# Nanobody variants against a protein adenylyltransferase

Target, a protein adenylyltransferase or one domain of it: MAAEELIKKLKGLKAELQTEYKVKKIGIFGSFVKGEQKKTSDIDVLVEFEEDADLFSLIGLSDFLKTKLKREVDVVPERALRKELRASILRDVVYV

Starting nanobody, numbered sequentially rather than by an antibody scheme: EVQLVESGGGVVQPGGSLRLSCAASGFTSRNTIDYWYRQAAGIERELIAAIDSPDIINYVDSVKGRFTISRDNSENTMYLQMNSLRAEDTGLYYCARLYSGGDTAYLFGFLRHSWGQGTLVTVSS

Co-folded model of the target and the binder:
Amino acid sequence: MAAEELIKKLKGLKAELQTEYKVKKIGIFGSFVKGEQKKTSDIDVLVEFEEDADLFSLIGLSDFLKTKLKREVDVVPERALRKELRASILRDVVYV
Amino acid sequence: EVQLVESGGGVVQPGGSLRLSCAASGFTSRNTIDYWYRQAAGIERELIAAIDSPDIINYVDSVKGRFTISRDNSENTMYLQMNSLRAEDTGLYYCARLYSGGDTAYLFGFLRHSWGQGTLVTVSS
Repeated sequence: MAAEELIKKLKGLKAELQTEYKVKKIGIFGSFVKGEQKKTSDIDVLVEFEEDADLFSLIGLSDFLKTKLKREVDVVPERALRKELRASILRDVVYV
Repeated sequence: EVQLVESGGGVVQPGGSLRLSCAASGFTSRNTIDYWYRQAAGIERELIAAIDSPDIINYVDSVKGRFTISRDNSENTMYLQMNSLRAEDTGLYYCARLYSGGDTAYLFGFLRHSWGQGTLVTVSS
């Protein structure tokens, strides 16, 4: 899957992400942003959740994206970013 | 790869109690979200309880106050205490884990779902 196709798919899901999984912002990073992805590369997404999101939001989102994108998706909550990597990841992320 | 084995299912009368166990083996991570879901015949599976490594726990409304999820990290085991059981609670119960794919993968949050084979709970008069 090309990065452009991934971005387009995520844009098409945005309303459902917001309403069903309490996603405030979603972006891609890692190999897909750098154009270094392989056929087997996991998709890395950075997610900012609404404040009332819970564990079911995260678990459900992970399942939903795997189903829609048909490959493993590494869902990283923005709050869970390690401090030492935060600046690097935020510099590279492409928000949808 | 994490392997999960559920146990503790059985037949119980309405109002009774059961305690389910979920033993994990294989890969161990410090950052996991462990959860239970259940599936009754003809119904889509339902997330019922989830626990983070910290003191963050969530329940679906239908089990709140009756079920308690807990975890013993030293034994790599999760539990579901089910009290005040109802006929509607009948179904297959699966434990599951959302974890990162590697020790240094800190880095990228939660990557993988693993789940067990299920344990049957039957609540009948």

All structures and mutation effects described here come from computation, and none from experiment.

Variant 1. N58R+L98D+F108Y alters both CDR2 and CDR3. Binder Asn58 lies against target Asp54, Leu55 and Phe56 and hydrogen-bonds to the Leu55 backbone. Binder Leu98 rests on target Leu58, and binder Phe108 grazes the target strand from Asp74 to Val76. The combination is predicted to be strongly deleterious. The variant cannot be placed reliably, so its contacts are unknown. Losing the hydrogen bond or putting a carboxylate beside a leucine could each be costly.

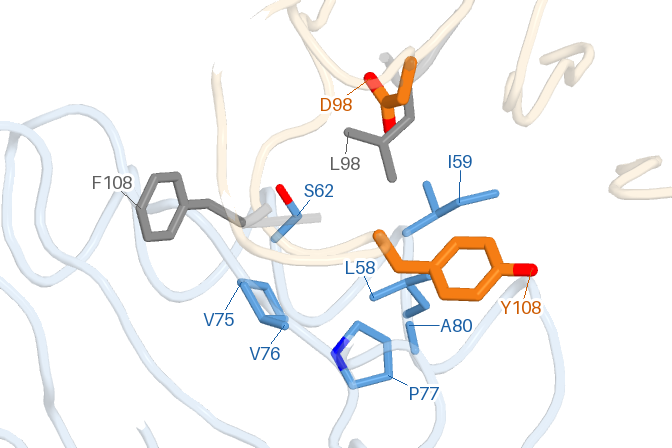
F108Y and L98D, laid onto the earlier design's pose near target Leu58, Ile59 and Val76, with old side chains gray, new ones orange and target residues blue. In every panel, a dashed line is a polar contact in that particular model; the text counts only contacts that most of the models share.

Variant 2. Y106L+F108V+L111Y replaces binder Tyr106, which touches target Leu85, the loosely held Phe108, and binder Leu111, which sits against target Asp74. The change is predicted to be neutral, and the starting design stays. Leu106 keeps the contact with target Leu85 and Val108 reaches target Ala80, while Tyr111 only skims the surface. Small gains and losses may cancel.

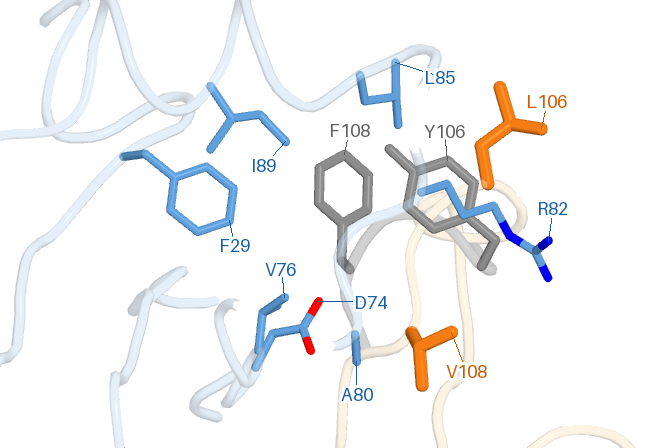
Y106L and F108V, with target residues including Ala80, Arg82 and Leu85.

Variant 3. In I33N+Y35V+F110Q, the binder gives up Ile33, which covers target Leu55 and Ile59, Tyr35, which also meets Ile59, and Phe110, which brushes target Val73 to Val75. The effect is predicted to be strongly deleterious. Gln110 hydrogen-bonds to target Asp42 and Asp74, and Val35 still reaches Ile59, but Asn33 hardly engages the target helix. The new polar bonds probably cannot make up for poorer coverage of that nonpolar surface.

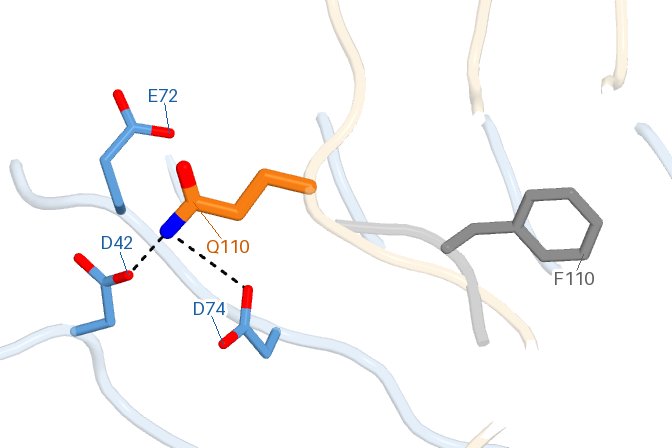
F110Q near target Asp42, Glu72 and Asp74, with the old binder laid onto the new pose.

Variant 4. L107W+F110W+L111Y enlarges CDR3 side chains. Binder Leu107 only grazes target Arg82, while binder Phe110 and Leu111 lie by target Asp74. The result is predicted to be neutral. Trp107 meets target Phe29 and Val76 and hydrogen-bonds to Asp74. Trp110 reaches target Leu58 and bonds through its backbone to Ser62 and Val75, and Tyr111 lies against target Val73 and Asp74. The contacts do not explain why this fuller interface brings no gain.

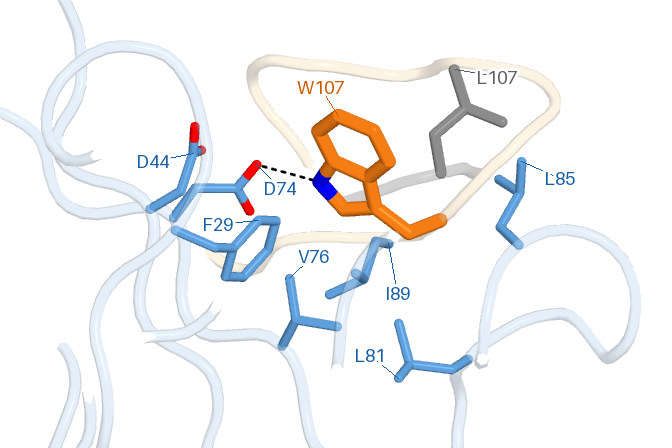
L107W among target residues including Phe29, Asp74 and Val76.

Variant 5. Y35L changes only the binder's CDR1 tyrosine, which rests on target Ile59. It is predicted to be deleterious. Leu35 still touches Ile59, but binder Ile33 loses that residue and binder Leu98 loses target Leu58. The larger aromatic ring may help organize the packing around it.

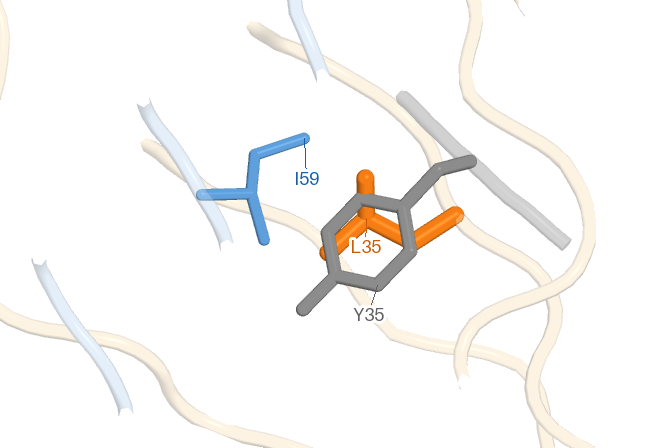
Y35L beside target Ile59.

Variant 6. Y35E puts an acid in place of the same tyrosine over target Ile59. This too is predicted to be deleterious. Glu35 keeps the contact, binder Val60 gains target Phe56 and the binder's Phe110 backbone bonds to target Asp74, but binder Leu98 again leaves target Leu58. Since nonpolar and charged replacements both fall short, the ring's size and shape probably matter.

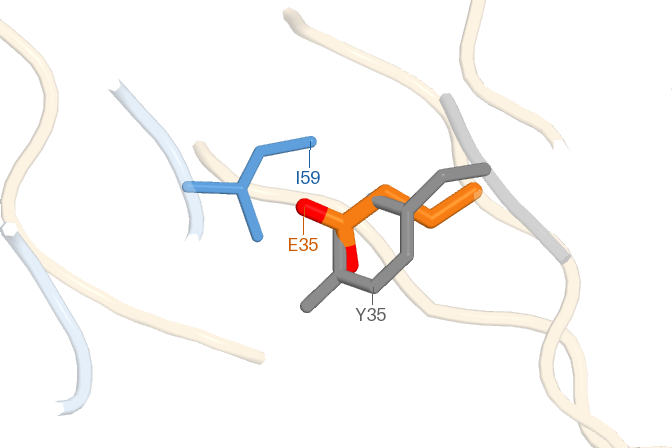
Y35E beside target Ile59.

Variant 7. F110Y adds a hydroxyl to binder Phe110, which lies loosely along target Val73 to Val75. The mutation is predicted to be neutral and is not kept. Tyr110 makes only glancing contact with target Asp74, although binder Leu98 gains target Ile59 and Ser62. In this loop arrangement the ring seems too little engaged for a hydroxyl to matter.

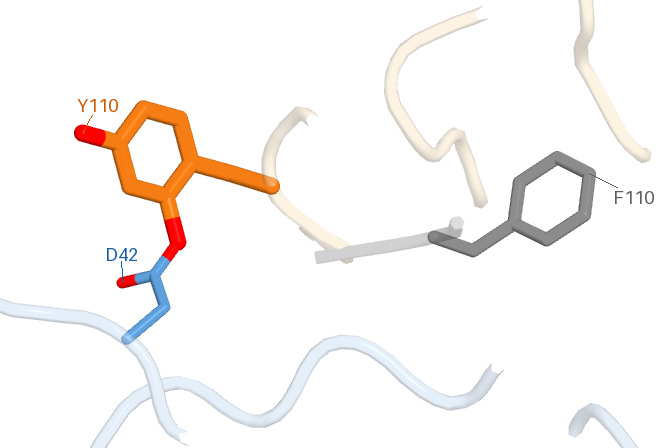
F110Y and target Asp42, with the old binder laid onto the new pose.

Variant 8. L111N exchanges the binder leucine lying against target Asp74 for an amide of similar size. It is predicted to be strongly beneficial, and this variant becomes the best design so far. Asn111 stays against Asp74 and hydrogen-bonds to target Asp42. Binder Thr104 gains a hydrogen bond to Asp74, and binder Leu98 moves from target Leu58 to Ile59 and Ser62. A hydrogen-bond donor likely suits this acidic patch better than a hydrocarbon does, and may help seat the rest of CDR3.

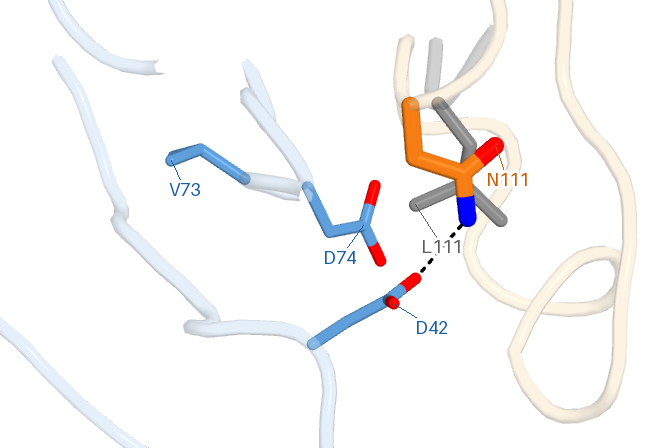
L111N with target Asp42, Val73 and Asp74.

Variant 9. Y59V+A105E+F108R builds on the Asn111 design, in which binder Tyr59 grazes target Phe56, binder Ala105 has no stable partner and binder Phe108 leans on target Arg82. The set is predicted to be beneficial and is carried forward. Arg108 lies against target Ala80 and Arg82 despite the like charge, while Val59 and Glu105 make only faint contacts. Binder Thr104, Tyr106 and Leu107 gain packing with target Asp74, Arg82 and Val76, respectively. The loop appears to settle closer, with Glu105 perhaps easing repulsion between the arginines.

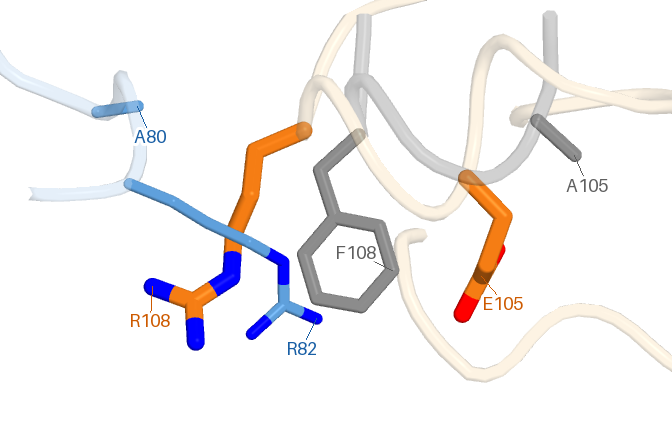
F108R and A105E near target Ala80 and Arg82.

Variant 10. V59Y restores the binder's tyrosine where the valine just brushes target Phe56. The reversal is predicted to be neutral, so Val59 stays. Tyr59 is equally peripheral, although binder Asn58 loses its contact with Phe56. This suggests that the preceding gain comes from A105E, F108R or both.

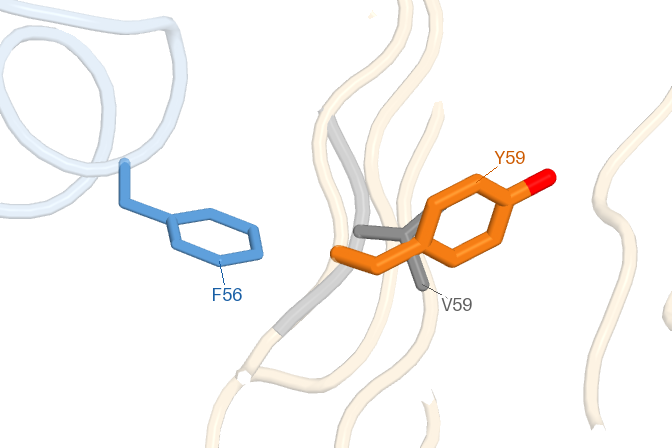
V59Y beside target Phe56.

Variant 11. I56F places an aromatic ring where binder Ile56 meets target Leu55. The exchange is predicted to be neutral and is not adopted. The phenylalanine touches the same leucine and nothing new, so isoleucine apparently supplies enough nonpolar surface.

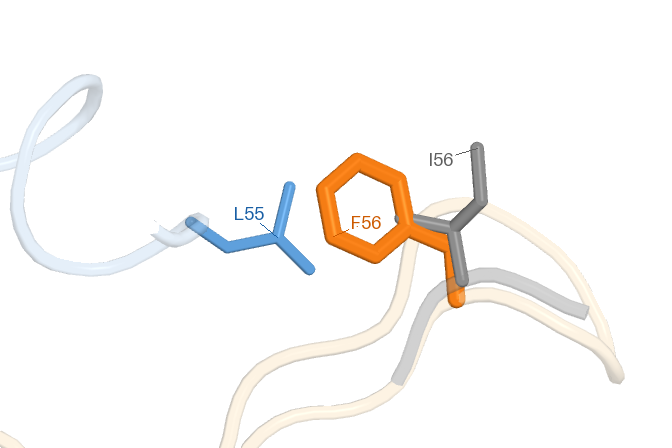
I56F beside target Leu55.

Variant 12. T32Y+T104S+F110Y changes binder Thr32, which has no lasting contact, Thr104, which touches and hydrogen-bonds to target Asp74, and Phe110. That phenylalanine now sits against target Leu58 and Pro77 and pairs backbone to backbone with Val75. The variant is predicted to be beneficial and becomes the best design so far. Tyr110 keeps those contacts and adds a bond from its backbone to Asp74, Ser104 retains its hydrogen bond, and Tyr32 remains unengaged. Binder Arg112 loses a salt bridge to target Glu72. Closer pairing with the target strand may explain the gain, but no mutation is isolated here, and F110Y alone is neutral in the earlier setting of variant 7.

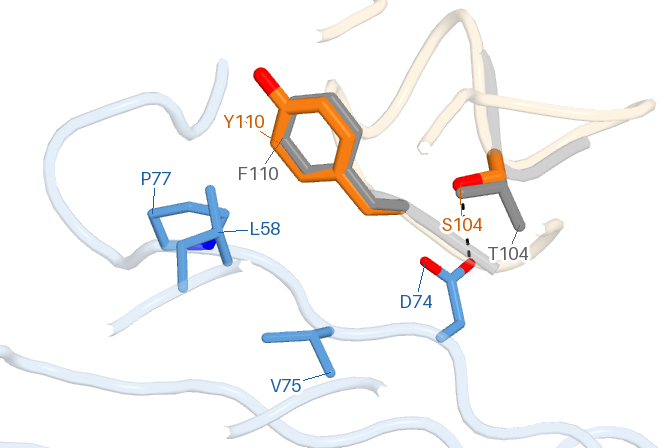
F110Y and T104S with target Leu58, Asp74, Val75 and Pro77.

Variant 13. V59Y+L107Y+R108P combines the peripheral reversal with changes to binder Leu107, which contacts target Phe29 and Val76, and binder Arg108, which contacts target Ala80 and Arg82. Together they are predicted to be deleterious. Tyr107 trades Val76 for target Ile89, Pro108 makes only light contacts, and binder Tyr106 loses its packing and backbone bond with Arg82. As V59Y alone is neutral, the CDR3 mutations are the likelier cause, perhaps because proline restricts the loop's shape.

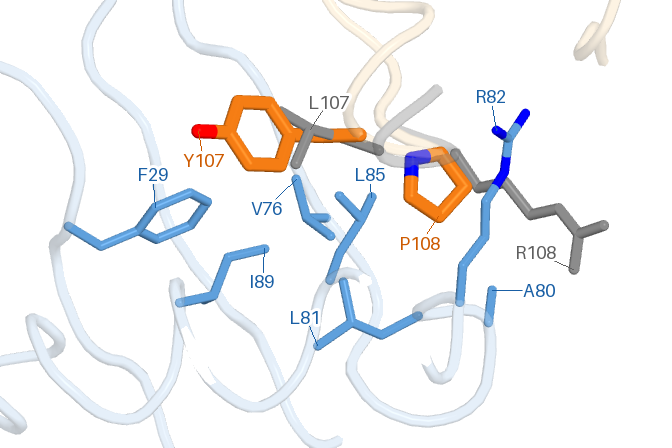
L107Y and R108P with target residues including Phe29, Val76, Arg82 and Ile89.

Variant 14. S104M+G109Q+R112W replaces binder Ser104, bonded to target Asp74, binder Gly109, which skims the target strand, and binder Arg112, salt-bridged to target Asp42. The outcome is predicted to be strongly deleterious. The binder shifts: Met104 settles among target Phe29, Leu85 and Ile89, Gln109 and Trp112 find no stable partners, and binder Tyr106 lets go of target Arg82. Losing polar links to both aspartates is a plausible cause, though replacing the flexible glycine may contribute.

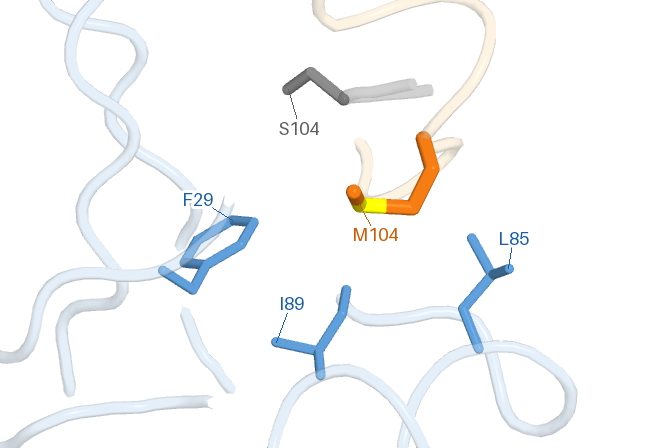
S104M near target Phe29, Leu85 and Ile89, with the old binder laid onto the new pose.

Variant 15. S104D+Y106D+L107Y changes the binder serine bonded to target Asp74, the tyrosine lying on target Arg82 and Leu85, and the leucine against target Phe29 and Val76. It is predicted to be strongly deleterious. Asp106 forms a salt bridge with Arg82 but leaves Leu85, while Tyr107 spreads onto target Leu85 and Ile89. Asp104 loses the hydrogen bond and sits near target Asp44. Charge repulsion and the missing ring at 106 probably outweigh the new contacts.

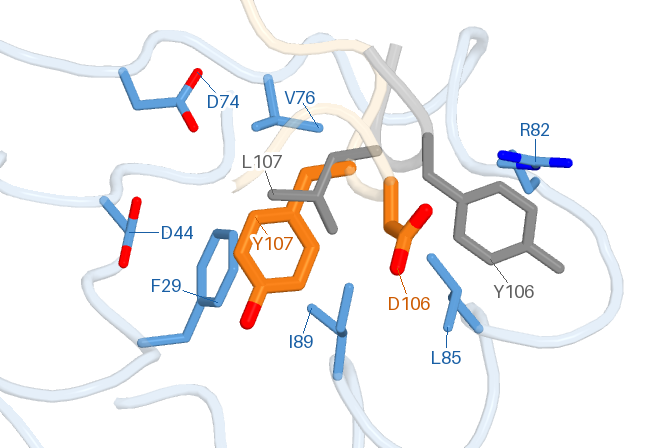
L107Y and Y106D with target residues including Phe29, Asp44, Arg82 and Leu85.

Variant 16. G101R+Y106D+N111S alters binder Gly101, which has no regular partner, Tyr106 again, and Asn111, which hydrogen-bonds to target Asp42. These mutations are predicted to be deleterious. Arg101 stays unengaged, Asp106 pairs with target Arg82, and binder Arg112 regains target Glu72. Ser111 touches target Asp74 without bonding to Asp42, and binder Ser104 loses its bond to Asp74. Serine at 111 may be too short to sustain this network, though its effect cannot be separated from the others.

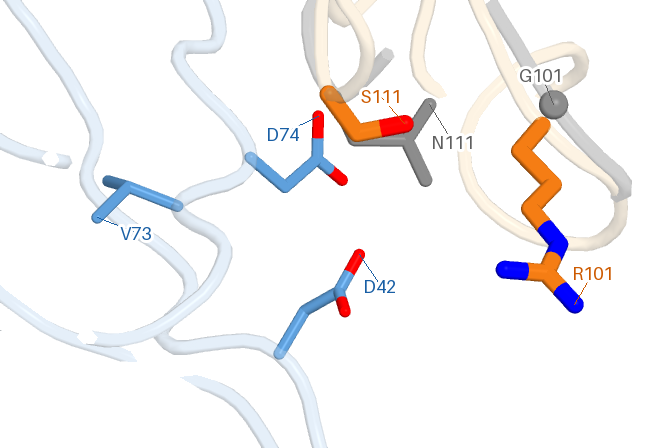
N111S and G101R, with target Asp42, Val73 and Asp74.

Variant 17. L98W+Y106R+Y110F replaces binder Leu98, on target Ile59 and Ser62, binder Tyr106, on target Arg82 and Leu85, and binder Tyr110, on target Leu58 and Pro77. The combination is predicted to be strongly deleterious. Trp98 extends to target Leu58 and Val75, while binder Ile33 and Phe110 lose Leu58 and binder His113 loses Ser62. Phe110 keeps its backbone bonds, and Arg106 keeps only Leu85. The tryptophan may crowd its neighbors, and target Arg82 may repel the new arginine.

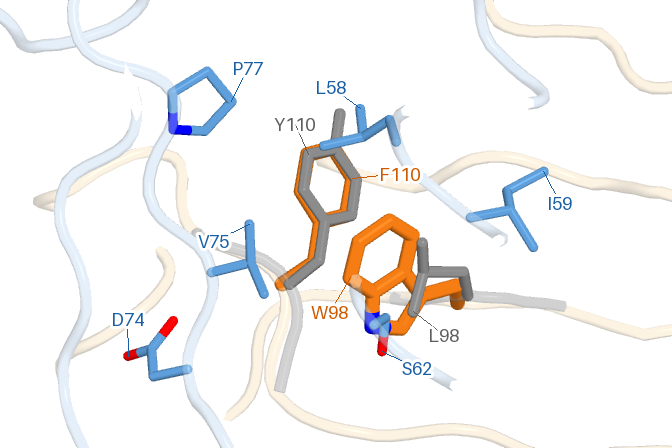
Y110F and L98W with target residues including Leu58, Ser62, Val75 and Pro77.

The best design overall is variant 12, which carries T32Y+Y59V+T104S+A105E+F108R+F110Y+L111N relative to the start. Together these mutations are predicted to be strongly beneficial, and the interface is modelled with confidence.

Final sequence: EVQLVESGGGVVQPGGSLRLSCAASGFTSRNYIDYWYRQAAGIERELIAAIDSPDIINVVDSVKGRFTISRDNSENTMYLQMNSLRAEDTGLYYCARLYSGGDSEYLRGYNRHSWGQGTLVTVSS

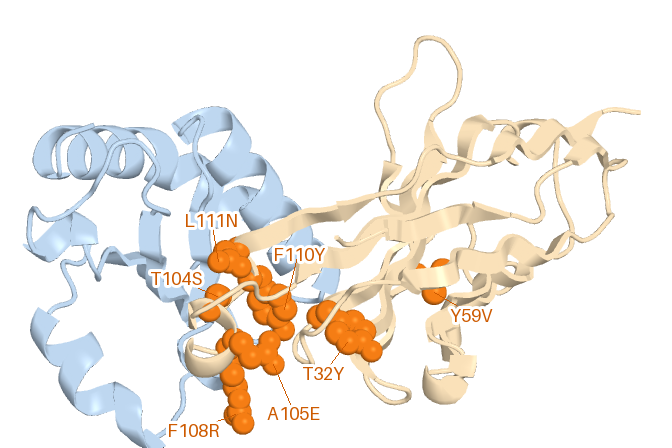
The final complex, with the target pale blue, the binder pale orange and side chains that differ from the start as orange spheres.

The predictions favor a binder that covers the target's helical patch of Leu55, Phe56, Leu58 and Ile59 with nonpolar side chains. Binder Ile33, Leu47, Ala50 and Leu98 do this alongside Tyr35, whose ring is preferred to leucine or glutamate. At the edges, binder Asn58 bonds to the target backbone and binder Arg45 pairs with target Asp63. Binder positions 56 and 59 tolerate the exchanges tried.

At target Asp42 and Asp74, the predictions favor hydrogen-bond donors and a positive charge: binder Asn111, the clearest single improvement, a small hydroxyl residue at 104, and Arg112. An aromatic residue at binder position 110 lies on target Leu58 and Pro77 while its backbone pairs with Val75. Binder Tyr106, Leu107 and Arg108 cover the surface around target Phe29, Val76, Arg82 and Leu85.

The changes to avoid, inferred from combined mutations, are a polar residue at binder position 33, an acid at 104, a charge at 106, an acid or a bulky ring at 98, proline at 108, and loss of Asn58, Gly109, Asn111 or Arg112. Extra contacts alone do not reliably improve predicted binding, and the favored designs keep both the nonpolar cover on the helix and the polar bonds to the aspartates.